User: The target is a DUF5615 family PIN-like protein from Cyanophyceae.

Target sequence: MSLRLLIDEDSQAKRLVELLRDAGHDVITAREADLMAKPDSLVLDYARQSGRLVLTKNSNDFNILHRADPNHPGILVVY

Starting nanobody, numbered sequentially: QVQLQESGGGLVQAGGSLRLSCAASGIISDVLALAWYRQTPGKQRERIAIISAFGKINYVDSVKGRFTISRDDAKNTMYLQMNSLIPEDTAVYYCNLLEIVDFQFEFFWGRGTQVTVSS

Co-folded model of the target and the binder:
Amino acid sequence: MSLRLLIDEDSQAKRLVELLRDAGHDVITAREADLMAKPDSLVLDYARQSGRLVLTKNSNDFNILHRADPNHPGILVVY
Amino acid sequence: QVQLQESGGGLVQAGGSLRLSCAASGIISDVLALAWYRQTPGKQRERIAIISAFGKINYVDSVKGRFTISRDDAKNTMYLQMNSLIPEDTAVYYCNLLEIVDFQFEFFWGRGTQVTVSS
């Protein structure tokens, strides 16, 4: 099953984006969504409204937001 | 933990064929993609073929029509059929697996197998 992903600004490595798209996943970056330098809460709101998993290098900030409002598709971590 | 082992490399004449295998062992969960890379000395490792869990396949132009990636889920094995080989295909070939484990992307690499194509 293909994933629908929003890649957080900290995780926008060009090679990772190309790999995921070549594998048939539906990827939008924070830059493409006009979310650069936006608070993590707005990034998660966009993901919620668009039905996308958030892909991030720093899950701690997003985990705090998840516990406050778990109504979103989810968060994936890249290291 | 997933371990990957390539096999099937070797010396072959130009115009010949080889079939590479990548066997996966260990605990395998949500596979997002399987890929073949190759590397020649002094150059960065290049992804040449990729296949997703749902069968989406892509190749780089230099191997399209000559190489075929496939998978056998029952054997946890990925394959690369390489036909019409040319000396420029000489490289170490690596298999790569991307999966999700506990909400984290995990990349796993094999040790590589040498392919040498003589003219």

All structures and effects on binding here are computed predictions, not measurements.

The first candidate is F103W+F107V, in the nanobody's CDR3. F103 rests on target L76 and forms a backbone hydrogen bond with target V77, while F107 grazes target L16 and L19. Does this strengthen or weaken the complex?

Model: It is predicted to weaken it, so the starting design remains the current lead. No reliable binding pose emerges. Tryptophan may be too bulky beside the target's L76–V77 strand, though the valine could also be responsible.

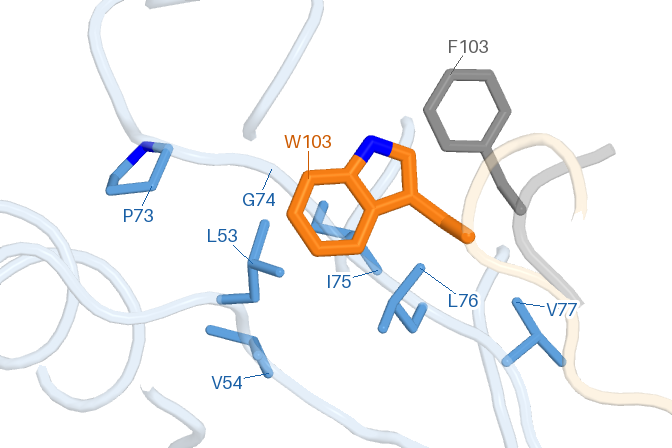
F103W overlaid on the earlier pose near target I75, L76 and V77, with the old side chain gray, the new one orange and the target blue. Here and below, any dashes link polar atoms that lie close in one sampled model; the text follows the consensus of the predictions, so the two can differ.

User: Does N58K+F103K strengthen binding? N58, in CDR2, touches target D22 and hydrogen-bonds to its backbone, and F103 sits against target L76 and V77.

Model: Yes, predicted binding strengthens, and this becomes the current lead. K58 forms a salt bridge with target D22. K103 loses the packing on target L76 but keeps the backbone bond to V77, which needs no aromatic ring. Binder L32 also gains packing on target H25. The new charge pair is a plausible cause, although neither mutation is tested alone.

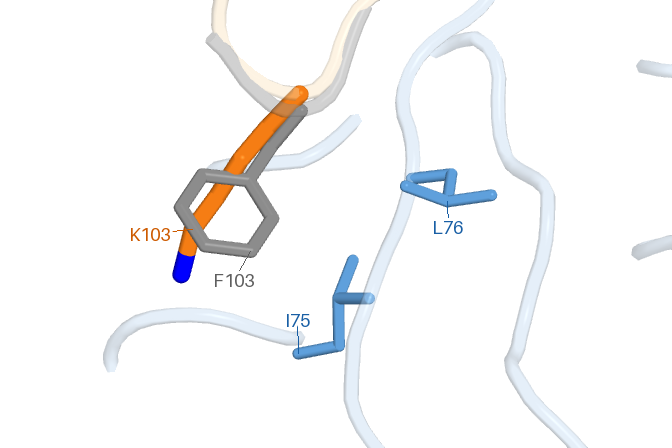
F103K beside target I75 and L76.

User: Is F54L+K56E+L98F a stronger or weaker binder than the current lead? In CDR2, F54 covers target M1, S2 and G24, and K56 touches G24. L98, in CDR3, brushes target L19 and L20.

Model: Much weaker, by prediction, with no dependable pose. Glutamate at 56 may be repelled by target D22, and phenylalanine at 98 may crowd the target helix, but the three effects can't be separated.

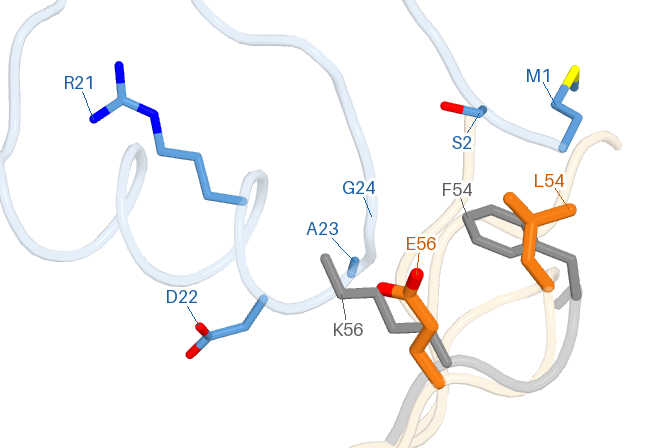
F54L+K56E near target M1, S2, D22 and G24.

User: Assume K58R+K103P is introduced. K58 pairs with target D22, and K103 bonds to the backbone of target V77. Is binding predicted to drop?

Model: Yes, it is predicted to drop sharply, and the pose becomes uncertain. Arginine preserves the charge, so proline is the likelier culprit: it lacks a backbone NH and restricts the chain, which could disrupt pairing with the target strand.

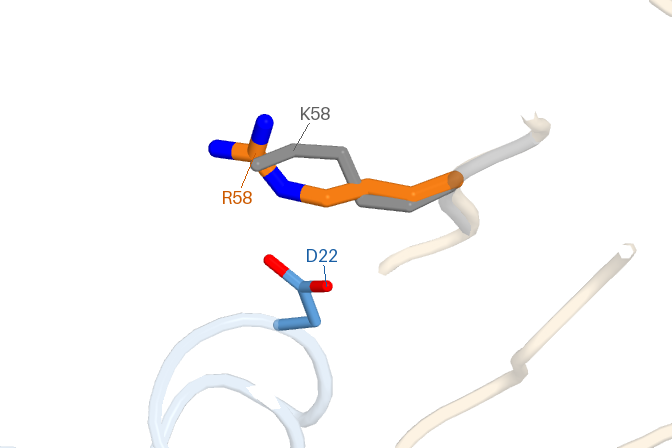
K58R overlaid on the earlier pose beside target D22.

User: Quick check on S52M+F54H+K103R: gain, loss, or wash? S52 sits against target A23, F54 against target M1, S2 and G24, and K103 against the backbone of target V77.

Model: A large predicted loss, without a credible pose. Serine fits close to target A23, where a long methionine may lack room. The other two mutations could contribute as well.

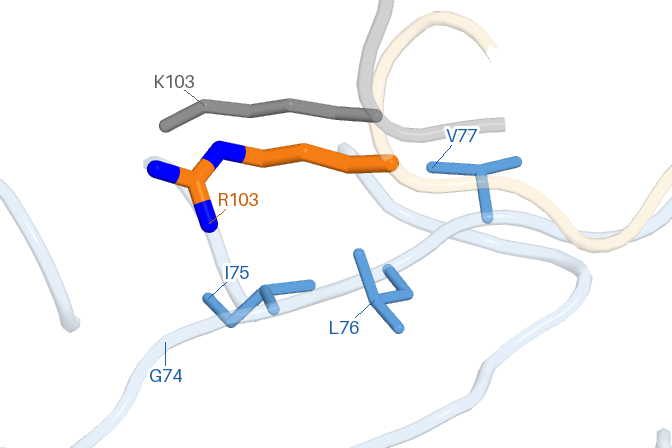
K103R overlaid on the earlier pose near target I75, L76 and V77.

User: Classify F54N+I100W as affinity-enhancing, affinity-reducing, or neutral. F54 lies over target M1, S2 and G24, and CDR3's I100 leans on target L76.

Model: Strongly affinity-reducing in the prediction, which settles on no clear pose. Tryptophan is hydrophobic like isoleucine but much larger, so it may not fit against target L76. The effect of asparagine at 54 is unresolved.

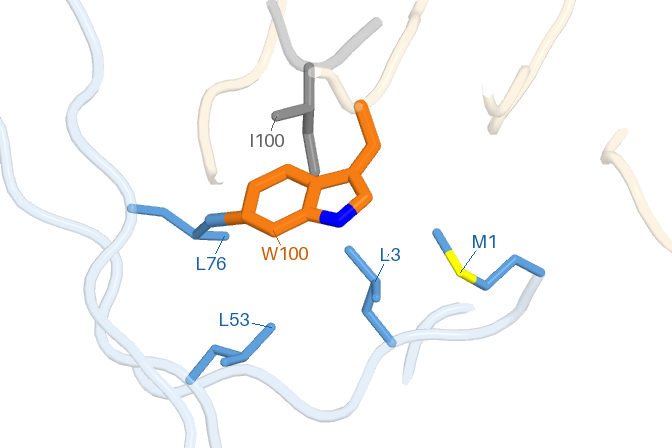
I100W among target M1, L3, L53 and L76.

User: F54G+I100D alters the same positions, which contact the target's N-terminus and L76, respectively. Does it strengthen or weaken the complex?

Model: It weakens the modelled complex greatly, leaving no trustworthy pose. Glycine removes the side chain at 54, and aspartate puts a charge where isoleucine meets a leucine. Either could be costly, since burying an unpaired charge means giving up its water.

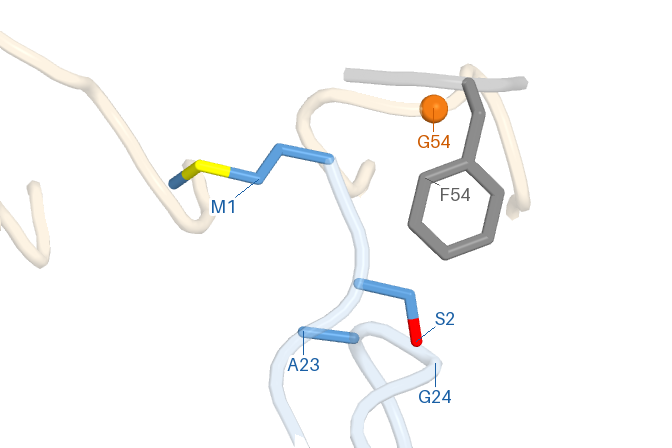
F54G near target M1, S2, A23 and G24.

User: Does L98R+F105M strengthen binding? L98 lightly touches target L19 and L20. F105, also in CDR3, nestles among target L20, L55, L76 and V78 and bonds to the V77 backbone.

Model: No, predicted binding gets far weaker, and the nanobody can't be placed with confidence. Flexible methionine may fill that hydrophobic pocket less well than a ring, while arginine brings a charge up to the target's leucines.

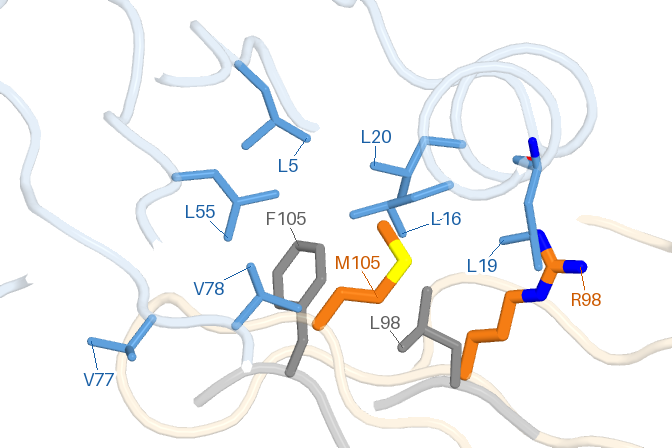
L98R+F105M overlaid on the earlier pose near target L19, L20, L55 and V78.

User: Is A33I+S52I stronger or weaker than the current lead? A33, in CDR1, just reaches target L19 and A23, and S52 touches target A23.

Model: It is expected to be far weaker, and no convincing pose appears. Two small residues grow at once against the same stretch of target helix, which may hold the nanobody too far away.

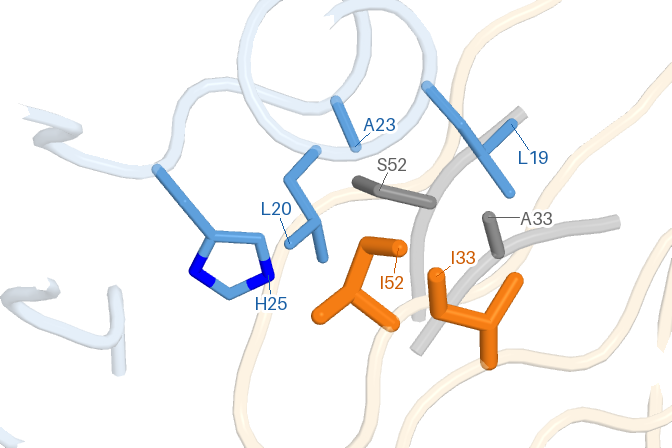
A33I+S52I facing target L19, L20 and A23.

User: Assume K56L+K58E is introduced. K56 touches target G24, and K58 makes the salt bridge with target D22. Is binding predicted to drop?

Model: Yes, a steep drop is predicted, with the pose unresolved. Both positive charges near target D22 disappear, and one becomes negative, probably turning attraction into repulsion.

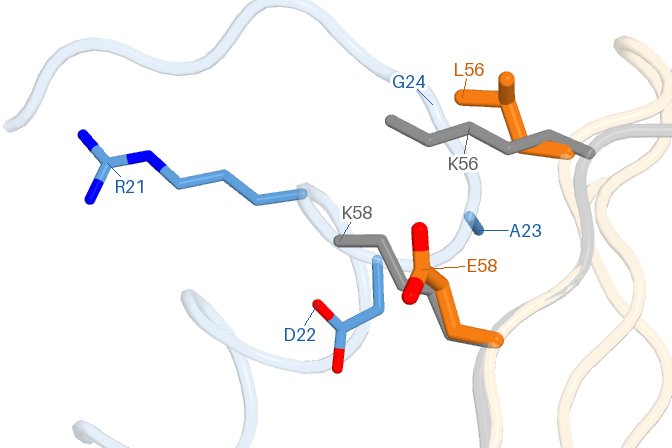
K56L+K58E overlaid on the earlier pose near target D22, A23 and G24.

User: Gain, loss, or wash for S52N+F107W? S52 contacts target A23, and F107 only skims target L16 and L19.

Model: A predicted loss, though the complex keeps a defined pose. N52 touches target A23 and hydrogen-bonds to its backbone, while W107 packs against target L16 and V78. Binder Q104 gains a hydrogen bond to target Y79, and binder K56 loses touch with target G24. These mostly favorable-looking contacts don't explain the decline.

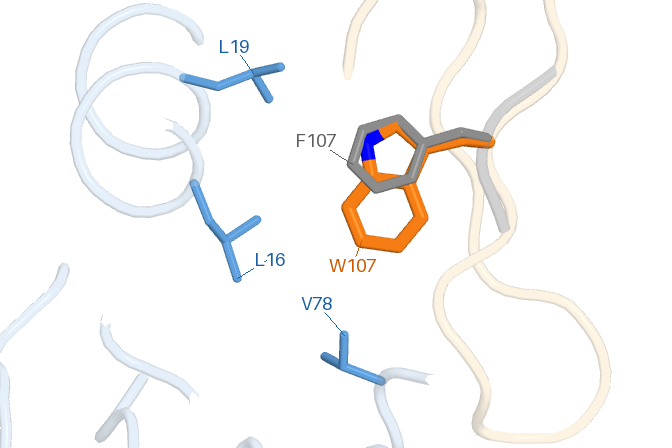
F107W beside target L16, L19 and V78.

User: How would you classify F54R+L98I+F105L for affinity? F54 covers the target's N-terminus, L98 grazes target L19 and L20, and F105 fills the pocket lined by target L20, L55, L76 and V78.

Model: It is predicted to be strongly affinity-reducing, with no reliable pose. Both candidates replacing F105 fare badly, which suggests the pocket prefers the ring. Both also alter L98, however, and this one adds a charge at 54.

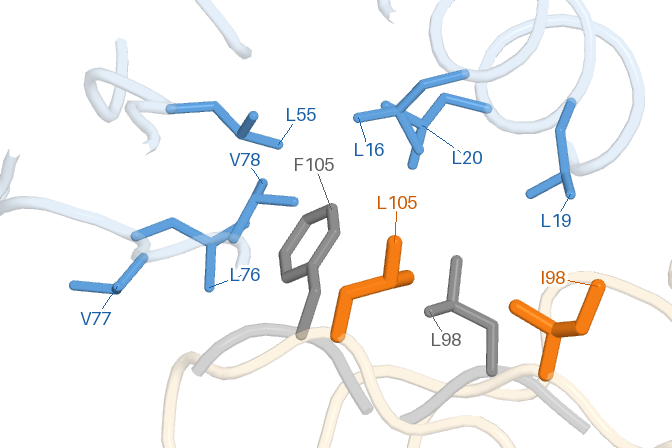
L98I+F105L among target L16, L19, L20, L55 and V78.

User: Does I50R+F107W strengthen or weaken the complex? I50, in CDR2, lies across target L19, D22 and A23, while F107 has only glancing contact with target L16 and L19.

Model: It weakens it severely in the prediction, and the pose is lost. W107 is compatible with a pose when paired with N52, so suspicion falls mainly on R50. Although target D22 is nearby, arginine probably suits the nonpolar L19 and A23 poorly.

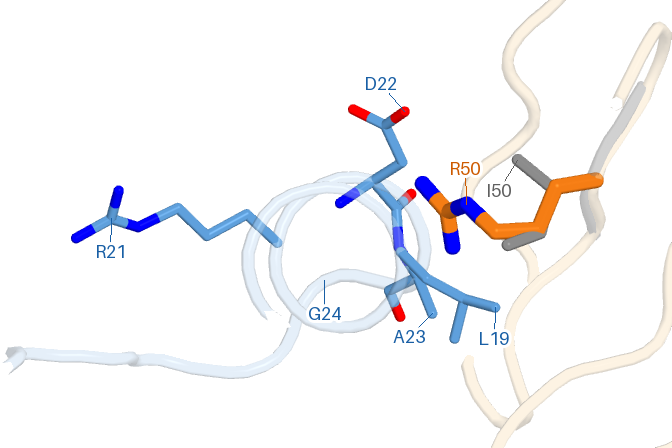
I50R overlaid on the earlier pose near target L19, D22 and A23.

User: Does I50F+Q104L strengthen binding? I50 contacts target L19, D22 and A23, and CDR3's Q104 rests against target Y79.

Model: No, computed binding gets much weaker, with no well-defined pose. Phenylalanine keeps position 50 hydrophobic, so shape may matter there too, unless the damage comes from losing the polar side chain at 104.

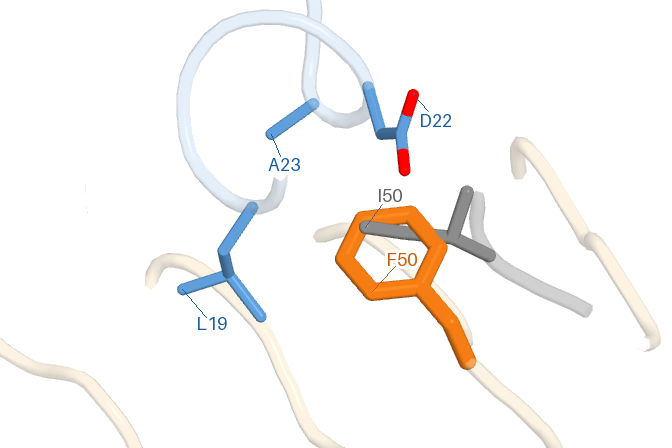
I50F facing target L19, D22 and A23.

User: Is S52I+K56D stronger or weaker than the current lead? S52 touches target A23, and K56 touches target G24.

Model: Far weaker, as modelled, and the placement is uncertain. This combines two features of earlier setbacks: a larger hydrophobic residue at 52 and an acid at 56, near target D22. Crowding, repulsion or both could be at work.

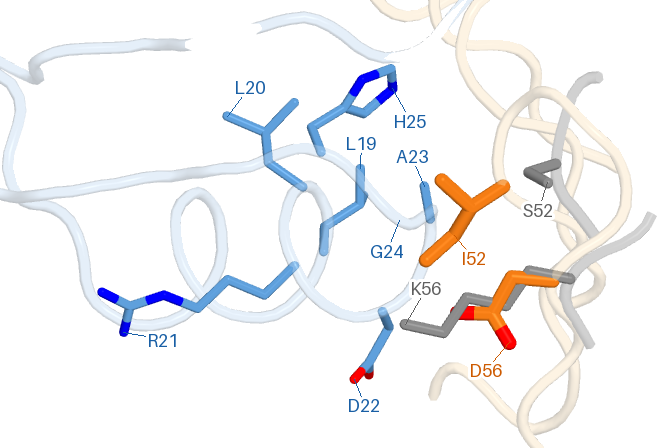
S52I+K56D overlaid on the earlier pose near target D22, A23 and G24.

User: Assume Q104R+F107D is introduced. Q104 lies against target Y79, and F107 brushes target L16 and L19. Is binding predicted to drop?

Model: No, it's predicted to rise, making this the current lead. R104 still packs on target Y79, and D107 forms a salt bridge with target R15. Framework Y37 takes over from framework Q44 in hydrogen-bonding to that arginine. Binder L32 and A33 gain packing on target L20 and L19, respectively, while binder K56 loses its packing on target G24 and binder F105 on target L76.

Trading a marginal hydrophobic contact for a charge pair is a plausible explanation, and fits the lack of benefit from valine or tryptophan at 107. R104 may share the credit.

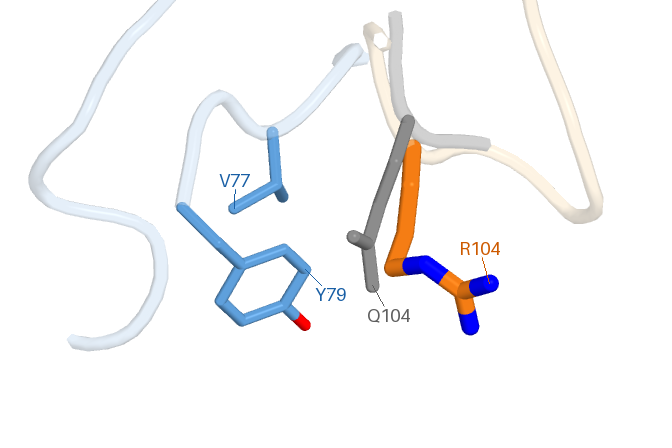
Q104R beside target V77 and Y79.

User: Quick check on A33V+F54E: gain, loss, or wash? A33 now packs on target L19, and F54 still covers target M1, S2 and G24.

Model: A predicted gain, and it becomes the current lead. V33 reaches both target L19 and A23. E54 touches target M1 and hydrogen-bonds to its backbone, while binder L32 loses its packing on target L20.

Valine may add just enough bulk, where isoleucine paired with I52 perhaps adds too much. Position 54 evidently need not be aromatic. Its earlier replacements may lack glutamate's bond to target M1, or may simply have had harmful companion mutations.

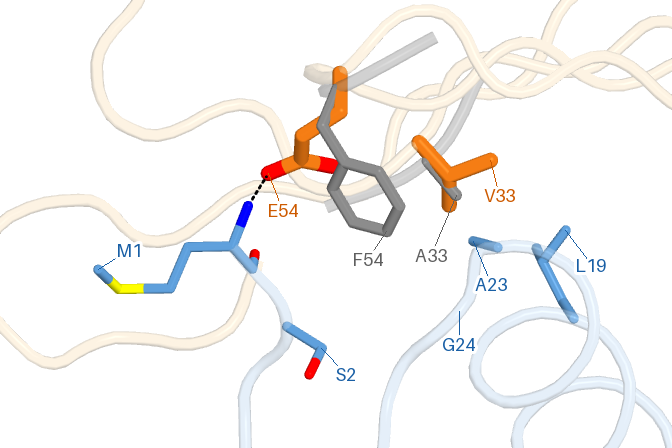
A33V+F54E near target M1, S2, L19 and A23.

User: Classify K56R+D102G+E106D as affinity-enhancing, affinity-reducing, or neutral. K56 now only grazes target D22, A23 and G24. D102 and E106, in CDR3, have no consistent target contact.

Model: Affinity-enhancing, by prediction, so it takes over as the current lead. R56 packs against target A23 and G24 and keeps the positive charge that the leucine and acidic variants remove. G102 lightly touches target L76, and D106 makes no lasting contact. Better packing at 56 may help, as may a more flexible CDR3, but neither effect is isolated.

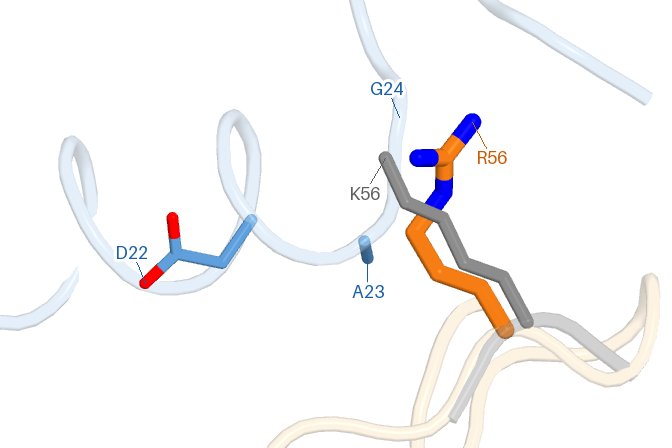
K56R beside target D22, A23 and G24.

User: Which design is best overall, and what does this target want from a binder?

Model: The best is that last lead, which carries A33V+F54E+K56R+N58K+D102G+F103K+Q104R+E106D+F107D. It has a confidently modelled interface and is predicted to bind far better than the starting nanobody.

Final sequence: QVQLQESGGGLVQAGGSLRLSCAASGIISDVLVLAWYRQTPGKQRERIAIISAEGRIKYVDSVKGRFTISRDDAKNTMYLQMNSLIPEDTAVYYCNLLEIVGKRFDDFWGRGTQVTVSS

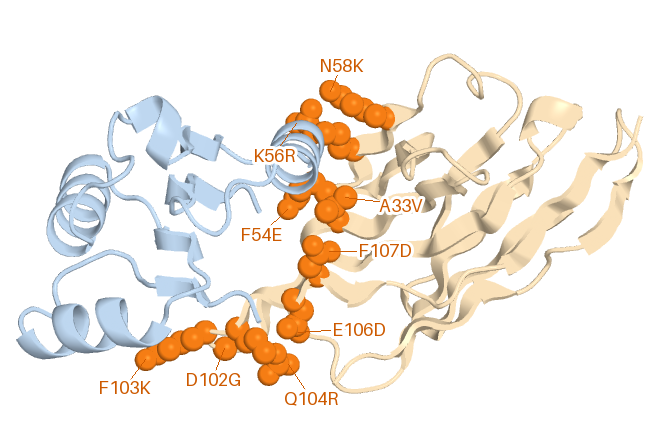
The whole final complex, with the target pale blue, the nanobody pale orange and side chains that differ from the start as orange spheres.

The predictions favor a closely fitted hydrophobic center. Binder F105 sits among target L16, L20, L55 and V78, supported by binder L98 on the helix leucines and binder I100 on target L76. Binder V33, I50 and a small S52 cover the target's L19–A23 face, and binder L32 meets target L3. The backbones of binder 103 and 105 pair with target V77.

Around that center, they favor complementary charges and hydrogen bonds. Target D22 pairs with binder R47 and K58, with a positive R56 nearby. Target R15 pairs with binder D107 and hydrogen-bonds to binder Y37 and N96. At the edges, binder E54 bonds to the target M1 backbone and binder R104 rests on target Y79.

In the binder, they disfavor acids at 56 or 58, proline at 103, large hydrophobic residues at 52, tryptophan at 107, and the tested replacements of I50, L98, I100 and F105. Because every candidate combines mutations, these preferences for individual positions remain inferences.